Client: My target is the large ribosomal subunit protein bL17 from an unclassified Chloroflexota bacterium: MKHKIQRRRFDMPTSQRMAMLRNLTTDVLKYGYVKTTEARAKELRRLVDRMITLGKKDNYESKKKASGFIYDKNTVKKLFIEIAPKYSDRNGGYTRVIKLPNRKGDDSKMARIELV

My starting binder is an antibody Fv: VH: QVQLTESGPGLVAPSQSLSITCTVSGFSLTSYTVHWVRQPPGKGLEWLVVIWSDSKPEYNSALKSRLSISKDNSKSQVFLKMNSLQTDDTAMYYCARNTNFDYWGQGTTLTVSS VL: DIELTQSPATLSVTPGDSVSLSCRASQSVGTQLHWYQQKSHESPRLLIKYASERASGIPSRFSGSGSGTDFTLSINSVETEDFGMYFCQQSKKPPFTFGGGTKLEIK

A model of the two together, with the target as the first chain:
């Protein structure tokens, strides 16, 4: 059964939705991009921006928060030693979303989200 | 085992170009960054350039007009070129891994002399 | 550019002495400050990462402290193999600058 479009749908599968969003966020940081639905890509912008902001703060609390969100330890290391210094002179806007042709089968609006 | 090894020409005349290669093993250039750092004889260390894991470069702005960096991920090689060499470019040239330089090569000496 | 100022320039000690080396940044680097040892005719070696974390294989007599702009490398009971140059380096933002170094030499 497909989840209904309402506020509970965006909140209701919190553990499942956060697990999916954490995986996608980890993949953007690890590989530099992901292909996903346009709706998911737009949500990922905020999460990726938040992670990079944590990387730039580079204190114990930021490392703890990043490690608690990002599944892959090597990606956490990459965030602090490569990604954060790379974007040190930028304030937000670390990603771009590029619309893609709709997915065959279900005609979903697709997008590529990538680090700038 | 992580290793970095520089190779270069040794002696170069003024106004010519430097081309040096860093060959790496024990890690993937798609997952880690490589930096070039130089040290003139008896002096301190100067950061030159990084090639990020996504192959984008970032240069020390003081030298940007003379530097270029690239890499071949499949050959595990990073290439540095520096144009318009002068005698004050004489130094030991190192490649190092990641932004906290956790592994260094042994260095290659460049002497710029007439 | 973030400038790193190391002091003293030279530190003459006897083996067994304990010493502290200073590194000051011209602006905050948080904990993005690393320490290297360089012996004569060798490549630098990472000693301390992120201000206070010993790198793999580094003896416990080495320790680091500080955050923001003021950092210290401490060597408890200097051994003969510890003599050489010590550099700090910041990884906060490019250019990833080094301090001028402190020479640790035998008295």
């Amino acid at each position: 059964m497909k989840h209904k479009i309402q506020r509970r749908r965006f909140d209701m599968p919190t553990s499942q939705r956060m697990a999916m969003l954490r995986n996608l966020t980890t993949d953007v940081l690890k590989y530099g991009y992901v292909k996903t639905t346009e709706a998911r890509a737009k949500e990922l912008r905020r999460l990726v921006d938040r992670m990079i902001t944590l990387g730039k703060k580079d204190n114990y609390e930021s490392k703890k928060k990043a490690s608690g969100f990002i599944y892959d330890k090597n990606t956490v290391k990459k965030l602090f030693i490569e990604i954060a210094p790379k974007y040190s002179d930028r304030n937000g806007g670390y990603t771009r979303v590029i619309k893609l042709p709709n997915r065959k089968g279900d005609d979903s609006k697709m997008a590529r989200i990538e680090l700038v | 085992q992580v290793q970095l090894t520089e190779s270069g020409p040794g002696l170069v005349a003024p106004s010519q170009s430097l081309s040096i290669t860093c060959t790496v093993s024990g890690f993937s250039l798609t997952s880690y960054t490589v930096h070039w750092v130089r040290q003139p004889p008896g002096k301190g260390l100067e950061w030159l350039v990084v090639i990020w894991s996504d192959s984008k470069p970032e240069y020390n702005s003081a030298l940007k007009s003379r530097l270029s960096i690239s890499k071949d991920n499949s050959k595990s090689q990073v290439f540095l070129k520096m144009n318009s060499l002068q005698t004050d470019d004489t130094a030991m040239y190192y490649c190092a891994r990641n932004t906290n330089f956790d592994y260094w090569g042994q260095g290659t000496t460049l002497t710029v002399s007439s | 550019d973030i400038e790193l100022t190391q002091s003293p320039a030279t530190l003459s000690v006897t083996p067994g002495d304990s010493v502290s080396l200073s590194c000051r940044a011209s602006q905050s680097v948080g904990t993005q400050l690393h320490w290297y040892q360089q012996k004569s005719h060798e490549s630098p070696r990472l000693l301390i990462k992120y201000a206070s974390e010993r790198a793999s294989g580094i003896p416990s007599r080495f320790s680091g402290s500080g955050s923001g702009t003021d950092f210290t490398l401490s060597i408890n009971s200097v051994e003969t193999e510890d003599f050489g140059m010590y550099f700090c380096q910041q990884s906060k933002k490019p250019p990833f600058t080094f301090g001028g170094g402190t020479k640790l030499e035998i008295k």

How does it sit?

Consultant: The structures and binding effects are all computed rather than measured, so they may be mistaken. H: and L: mark the binder's heavy and light chains, each numbered sequentially; unprefixed residues are the target's.

The Fv centres on a helical stretch from Lys78 to Lys86. CDR-H1 and CDR-H2 meet Glu82, CDR-H2 also reaches Lys86, and CDR-H3 and CDR-L2 rest against Ile81. CDR-L3 covers Pro85, while CDR-L1 hydrogen-bonds to Asp58 in a nearby loop.

Client: H:Ser53 hydrogen-bonds to Lys78 and Glu82. Tell me whether H:Ser53→Tyr affects binding.

Consultant: It seems to: predicted binding weakens greatly. The Fv adopts a different pose, with the tyrosine hydrogen-bonding to Lys56 and lying against Asp89, Arg90 and Asn91. The ring probably cannot fit where serine sat.

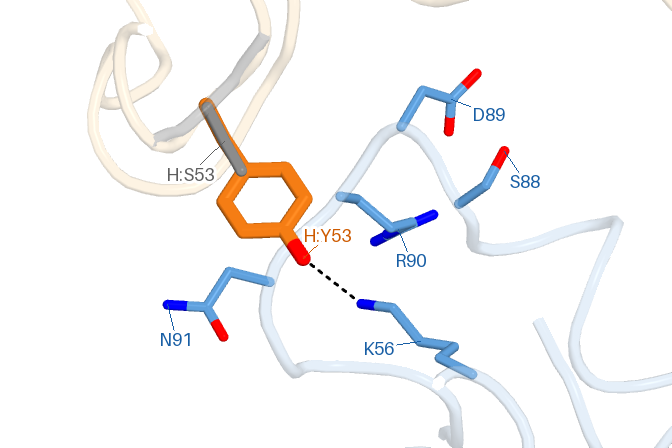
H:Ser53→Tyr with the old binder laid onto the new pose, showing the old side chain in gray, the new in orange, and target residues including Lys56, Asp89 and Arg90 in blue. The close-ups each come from a single predicted structure, whose polar contacts are dashed; some don't hold up in repeat predictions, and the text doesn't count them.

Client: L:Thr31 and L:Gln32 hydrogen-bond to Asp58, L:Lys93 grazes Ser88 and Asp89, and L:Phe96 covers Pro85. Is binding diminished with L:Thr31→Tyr, L:Gln32→Arg, L:Lys93→Leu and L:Phe96→Leu?

Consultant: Yes, sharply diminished in the prediction, and no reliable pose emerges. Tyrosine may disrupt the bonds to Asp58, but the four mutations can't be separated here.

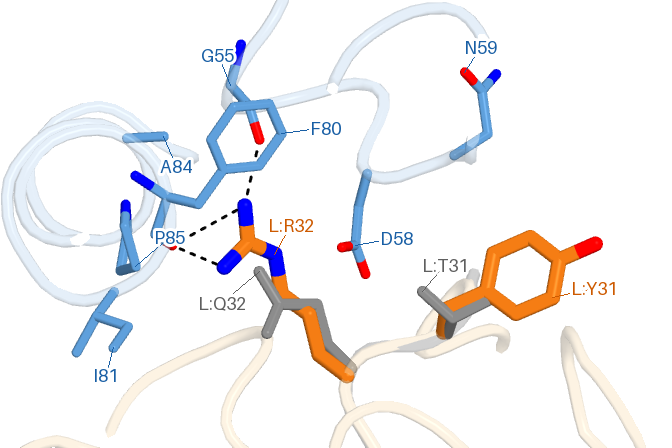
L:Gln32→Arg and L:Thr31→Tyr near Gly55, Asp58 and Phe80.

Client: Next to H:Ser53, H:Asp54 forms a salt bridge with Lys86, while H:Thr99 bonds to Ile81's backbone. Is binding lost with H:Ser53→Asp, H:Asp54→Gln, H:Thr99→Ile and L:Phe96→Ser?

Consultant: Predicted binding declines steeply, leaving the placement uncertain. Charge is a plausible cause, since this candidate removes Lys86's acidic partner and puts an acid beside Glu82.

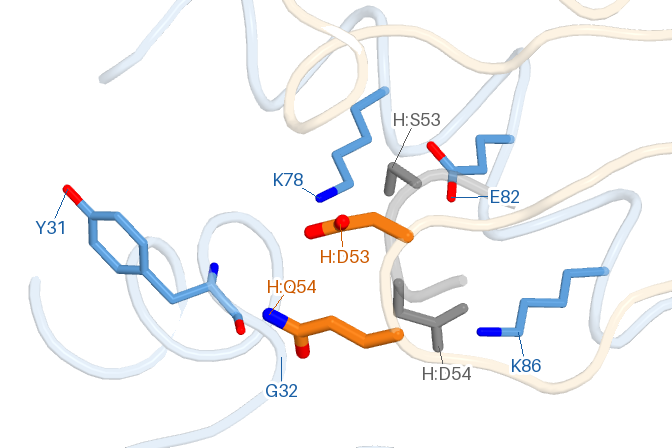
H:Ser53→Asp and H:Asp54→Gln laid onto the earlier pose, with Lys78, Glu82 and Lys86.

Client: H:Lys56 bonds to Val116's backbone but sits near the like-charged Lys86, and L:Ser91 brushes Ile81 and Pro85. How do H:Asp54→Glu, H:Lys56→Phe, L:Ser91→Ile and L:Phe96→Met look for binding?

Consultant: Poor; modelled binding deteriorates badly, with no dependable pose. Glutamate keeps the charge, but its longer reach, or the added bulk elsewhere, may spoil the fit.

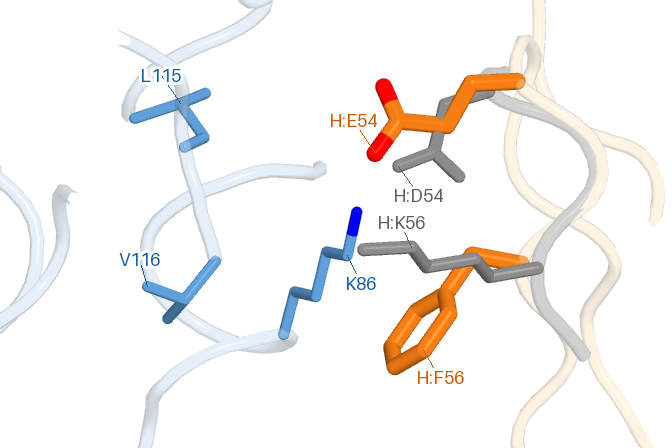
H:Asp54→Glu and H:Lys56→Phe laid onto the earlier pose, with Lys86, Leu115 and Val116.

Client: H:Glu58 only skims Lys86. Tell me whether H:Glu58→Arg affects binding.

Consultant: It seems to: predicted binding improves. Arginine forms a salt bridge with Asp89, so reversing the charge probably turns a nearly idle position into an attractive one. This candidate becomes the current lead.

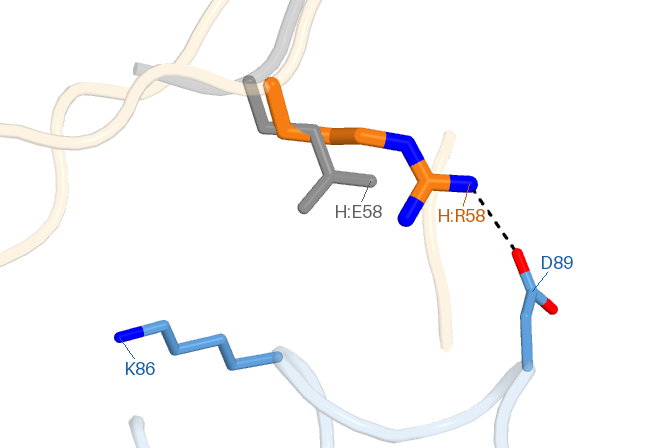
H:Glu58→Arg with Lys86 and Asp89.

Client: In that lead, H:Arg58 pairs with Asp89 and H:Asn100 leans on Ile81. Is binding diminished with H:Arg58→Lys and H:Asn100→Gly?

Consultant: Yes, it is predicted to be much diminished. Lysine keeps the salt bridge, while glycine makes no lasting contact. Glycine may loosen CDR-H3, or lysine may be an imperfect substitute for arginine.

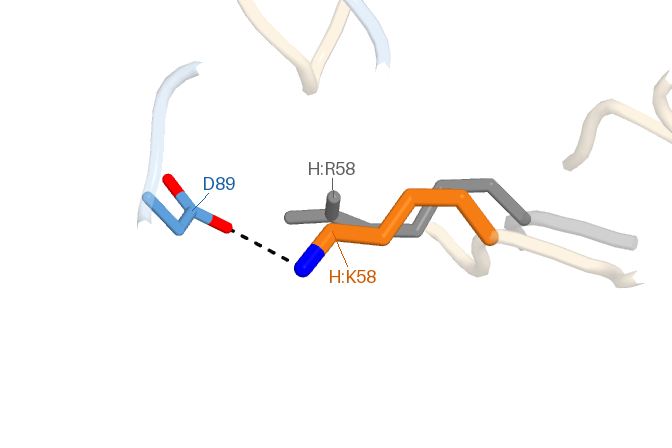
H:Arg58→Lys with Asp89.

Client: H:Thr33 and H:Ser53 meet Glu82, H:Thr99 meets Ile81, and L:Lys92 bonds to the backbone of the target's Lys56. Is binding lost with H:Thr33→His, H:Ser53→Gln, H:Thr99→Met and L:Lys92→Trp?

Consultant: Computed binding falls far below the current lead's, and no pose is convincing. Every replacement is larger, so crowding is a reasonable guess.

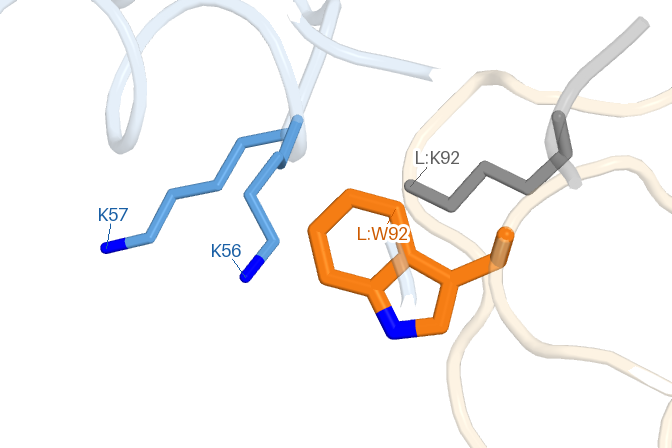
L:Lys92→Trp with the target's Lys56 and Lys57.

Client: H:Trp52 lies against Glu82 and Lys86. How does H:Trp52→Tyr look?

Consultant: Poor; expected binding deteriorates severely, without a trustworthy pose. This single mutation suggests that being aromatic isn't enough. Tryptophan's broader ring probably covers the carbon portions of those two charged side chains better.

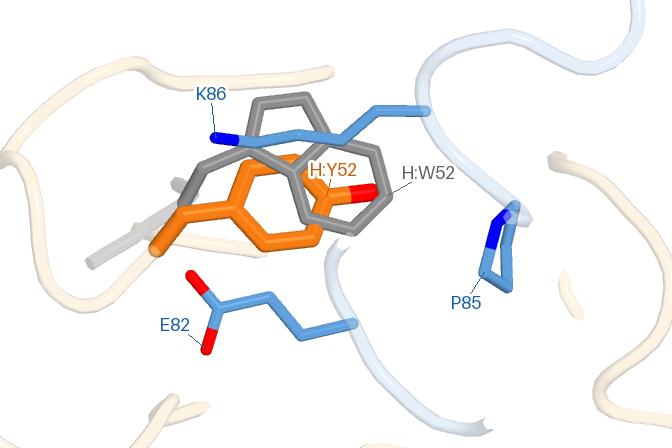
H:Trp52→Tyr with Glu82, Pro85 and Lys86.

Client: H:Thr33 rests on Glu82, and L:Lys93 hardly reaches Ser88 and Asp89. Tell me whether H:Thr33→Lys with L:Lys93→Tyr affects binding.

Consultant: It seems to: predicted binding weakens greatly, and the pose is unresolved. Lysine beside glutamate sounds attractive, but it may be too long for threonine's space. The tyrosine could also contribute.

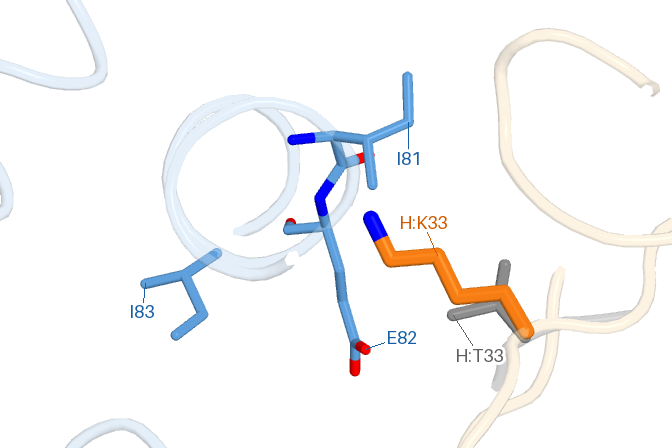
H:Thr33→Lys laid onto the earlier pose, with Ile81, Glu82 and Ile83.

Client: L:His34 lightly touches Ile81, as L:Pro94 does Pro85 and Ser88. Is binding diminished with L:His34→Leu and L:Pro94→Leu?

Consultant: Yes, heavily diminished in the model. L:Leu34 has no stable contact, L:Leu94's backbone bonds to Ser88, and H:Arg58 gains a bond to Lys86's backbone. Meanwhile H:Lys56 releases Val116 and H:Asn100 leaves Ile81. That mixed exchange doesn't explain so large a drop.

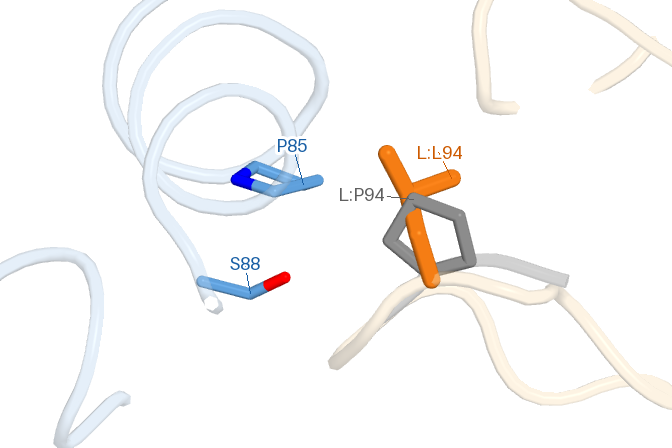
L:Pro94→Leu with Pro85 and Ser88.

Client: L:Gln32 hydrogen-bonds to Asp58 and Phe80's backbone, and L:Tyr50 presses on Ile81. Is binding lost with L:Gln32→Lys and L:Tyr50→Ser?

Consultant: No, a gain is predicted, and both mutations join H:Arg58 in the current lead. Lysine forms a salt bridge with Asp58 and bonds to the backbones of Gly55 and Phe80, while serine just grazes Lys63. L:Thr31 gains a bond to Asp58's backbone. H:Lys56 and L:Lys92 lose their bonds to the target's backbone, though H:Lys56 also escapes the like-charged Arg96. A positive group among an acid and backbone carbonyls probably helps, but neither mutation appears alone.

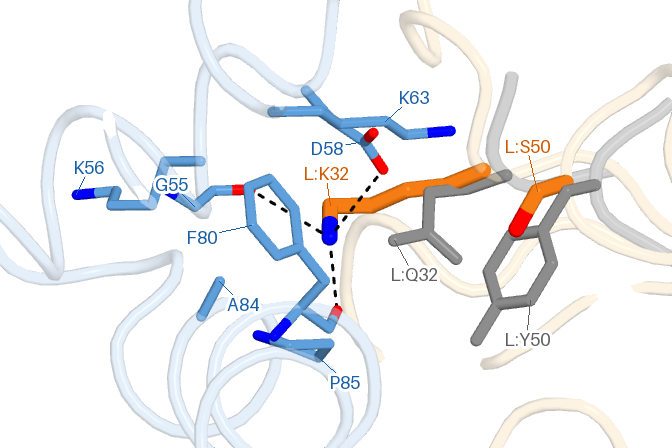
L:Gln32→Lys and L:Tyr50→Ser with Gly55, Asp58, Lys63 and Phe80.

Client: H:Asn100 sits against Ile81. H:Ser31 has only marginal contact with Glu82, L:His34 with Ile81, and L:Pro94 with Pro85 and Ser88. How do H:Ser31→Leu, H:Asn100→Arg, L:His34→Met and L:Pro94→Glu look?

Consultant: Poor; predicted binding deteriorates sharply, and no clear pose remains. New charges beside the nonpolar Ile81 and Pro85 may be costly to bury.

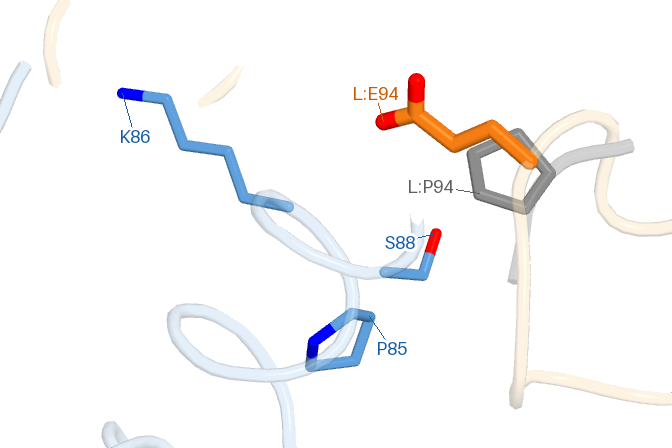
L:Pro94→Glu with Pro85, Lys86 and Ser88.

Client: H:Ser53 bonds to Glu82, H:Thr99 and H:Asn100 contact Ile81, and L:Phe96 covers Pro85. Tell me whether H:Ser53→Arg, H:Thr99→Leu, H:Asn100→Leu and L:Phe96→Leu affect binding.

Consultant: They seem to: computed binding is far weaker, with no credible placement. Arginine may be too large beside Glu82, and leucine lacks the hydroxyl that H:Thr99 offers Ile81's backbone.

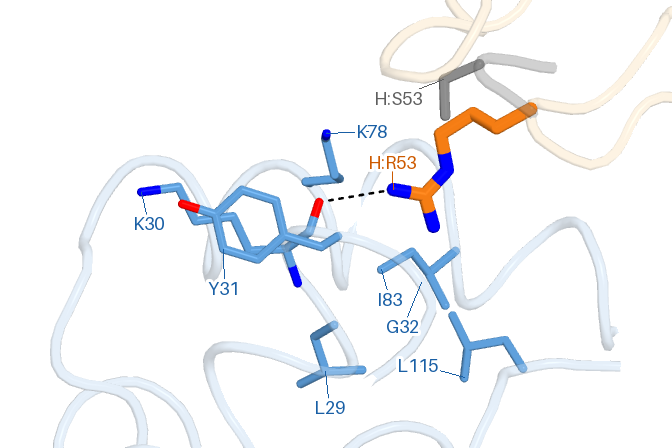
H:Ser53→Arg with the target's Tyr31, Lys78 and Ile83.

Client: H:Ser53 and L:Phe96 have those same contacts, L:Thr31 bonds to Asp58 and Lys63, and L:Lys32 pairs with Asp58. Is binding diminished with H:Ser53→Thr, L:Thr31→Ser, L:Lys32→Arg and L:Phe96→Leu?

Consultant: No; predicted binding is enhanced, and all four enter the current lead. H:Thr53 hydrogen-bonds to Lys78 and Glu82 and nestles against the latter, while L:Ser31 still bonds to Asp58. L:Arg32 loses the salt bridge but lies along Asp58, bonding to the backbones of Gly55, Lys56 and Phe80. L:Leu96 makes no persistent contact, and H:Asn100 leaves Ile81. Threonine's extra methyl and arginine's multiple hydrogen-bond donors may refine the fit, though the credit belongs to the set.

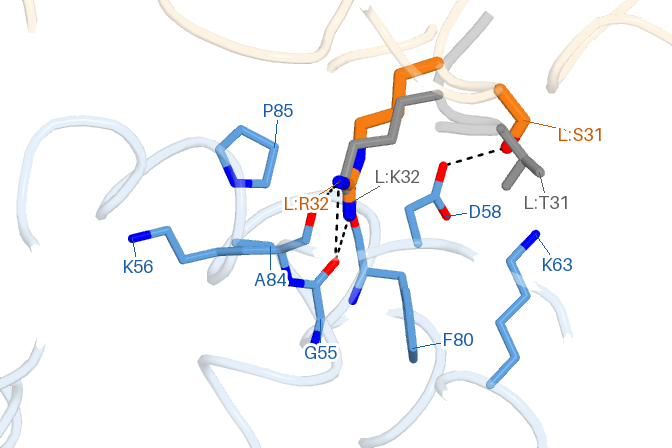
L:Lys32→Arg and L:Thr31→Ser with Gly55, Lys56, Asp58 and Phe80.

Client: L:Arg32 now holds those backbone groups, and H:Thr33 still rests on Glu82. Is binding lost with H:Thr33→Arg and L:Arg32→Leu?

Consultant: Modelled binding declines drastically, and the pose becomes uncertain. Leucine's side chain cannot donate hydrogen bonds, and arginine may crowd Glu82. Either could be responsible.

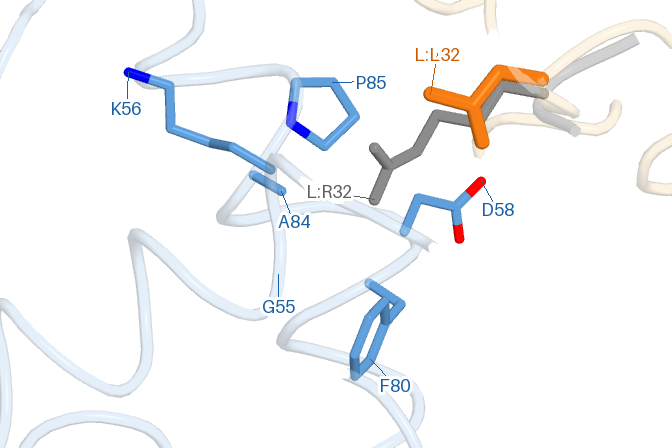
L:Arg32→Leu laid onto the earlier pose, with Gly55, Lys56, Asp58 and Phe80.

Client: H:Trp52 and H:Thr53 flank Glu82, L:Ser31 bonds to Asp58, and L:Lys92 now skims Pro85 and Ser88. How do H:Trp52→Glu, H:Thr53→Arg, L:Ser31→Lys and L:Lys92→Leu look?

Consultant: Poor; predicted binding deteriorates greatly, with no reliable pose. Replacing a broad ring and two small hydroxyl side chains with charged ones probably disrupts the fit at both Glu82 and Asp58.

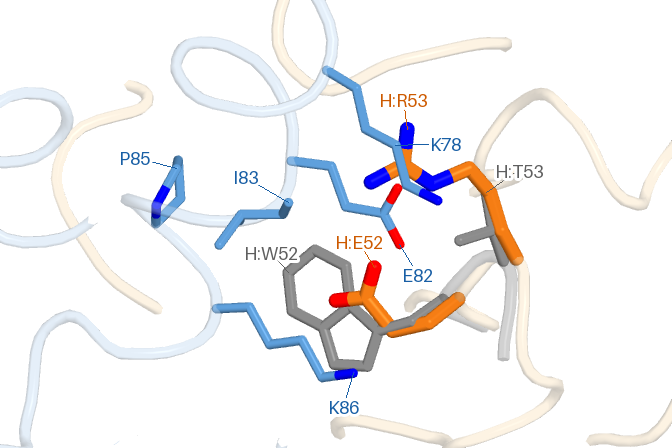
H:Thr53→Arg and H:Trp52→Glu laid onto the earlier pose, with Lys78, Glu82 and Lys86.

Client: Which design comes out best overall?

Consultant: The current lead, which carries H:Ser53→Thr, H:Glu58→Arg, L:Thr31→Ser, L:Gln32→Arg, L:Tyr50→Ser and L:Phe96→Leu. It is predicted to bind far better than the start, with a confidently modelled interface. Its sequence is: VH: QVQLTESGPGLVAPSQSLSITCTVSGFSLTSYTVHWVRQPPGKGLEWLVVIWTDSKPRYNSALKSRLSISKDNSKSQVFLKMNSLQTDDTAMYYCARNTNFDYWGQGTTLTVSS VL: DIELTQSPATLSVTPGDSVSLSCRASQSVGSRLHWYQQKSHESPRLLIKSASERASGIPSRFSGSGSGTDFTLSINSVETEDFGMYFCQQSKKPPLTFGGGTKLEIK

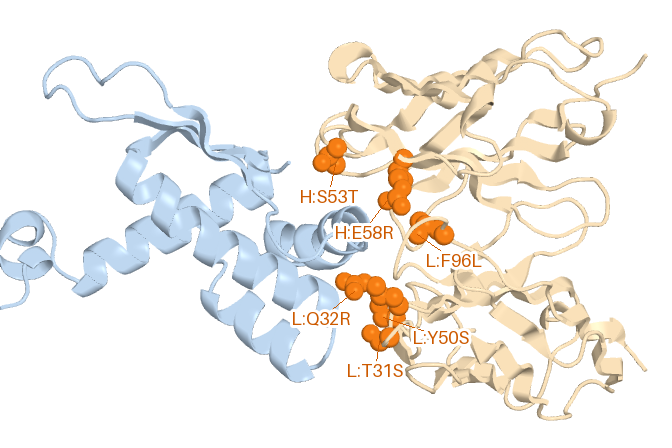
The whole final complex, with the target pale blue, the binder pale orange, and side chains that differ from the start as orange spheres.

Client: What does this target want from a binder?

Consultant: The predictions favor a close fit along the helix, with arginines reaching the neighbouring loops. Around Glu82 and Lys86, they favor the broad ring of H:Trp52, small hydroxyl side chains as in H:Thr33 and H:Thr53, and the acid of H:Asp54. H:Asn98 lies against Ile81, and H:Thr99 bonds to its backbone.

In the loops, they favor H:Arg58 opposite Asp89, the small hydroxyl side chain of L:Ser31 at Asp58, and a long, positive hydrogen-bond donor like L:Arg32 for the nearby backbone carbonyls. The rings of L:Tyr50 and L:Phe96 appear dispensable, at least alongside their accompanying mutations.

The clearest evidence, from single mutations, is for keeping H:Trp52, adding H:Arg58 and avoiding tyrosine in place of H:Ser53. More tentatively, the predictions favor avoiding long or bulky replacements for H:Thr33, H:Thr53 and L:Ser31, and nonpolar ones for H:Thr99 and L:Arg32. Even an opposite charge seems to help only where there is room for it.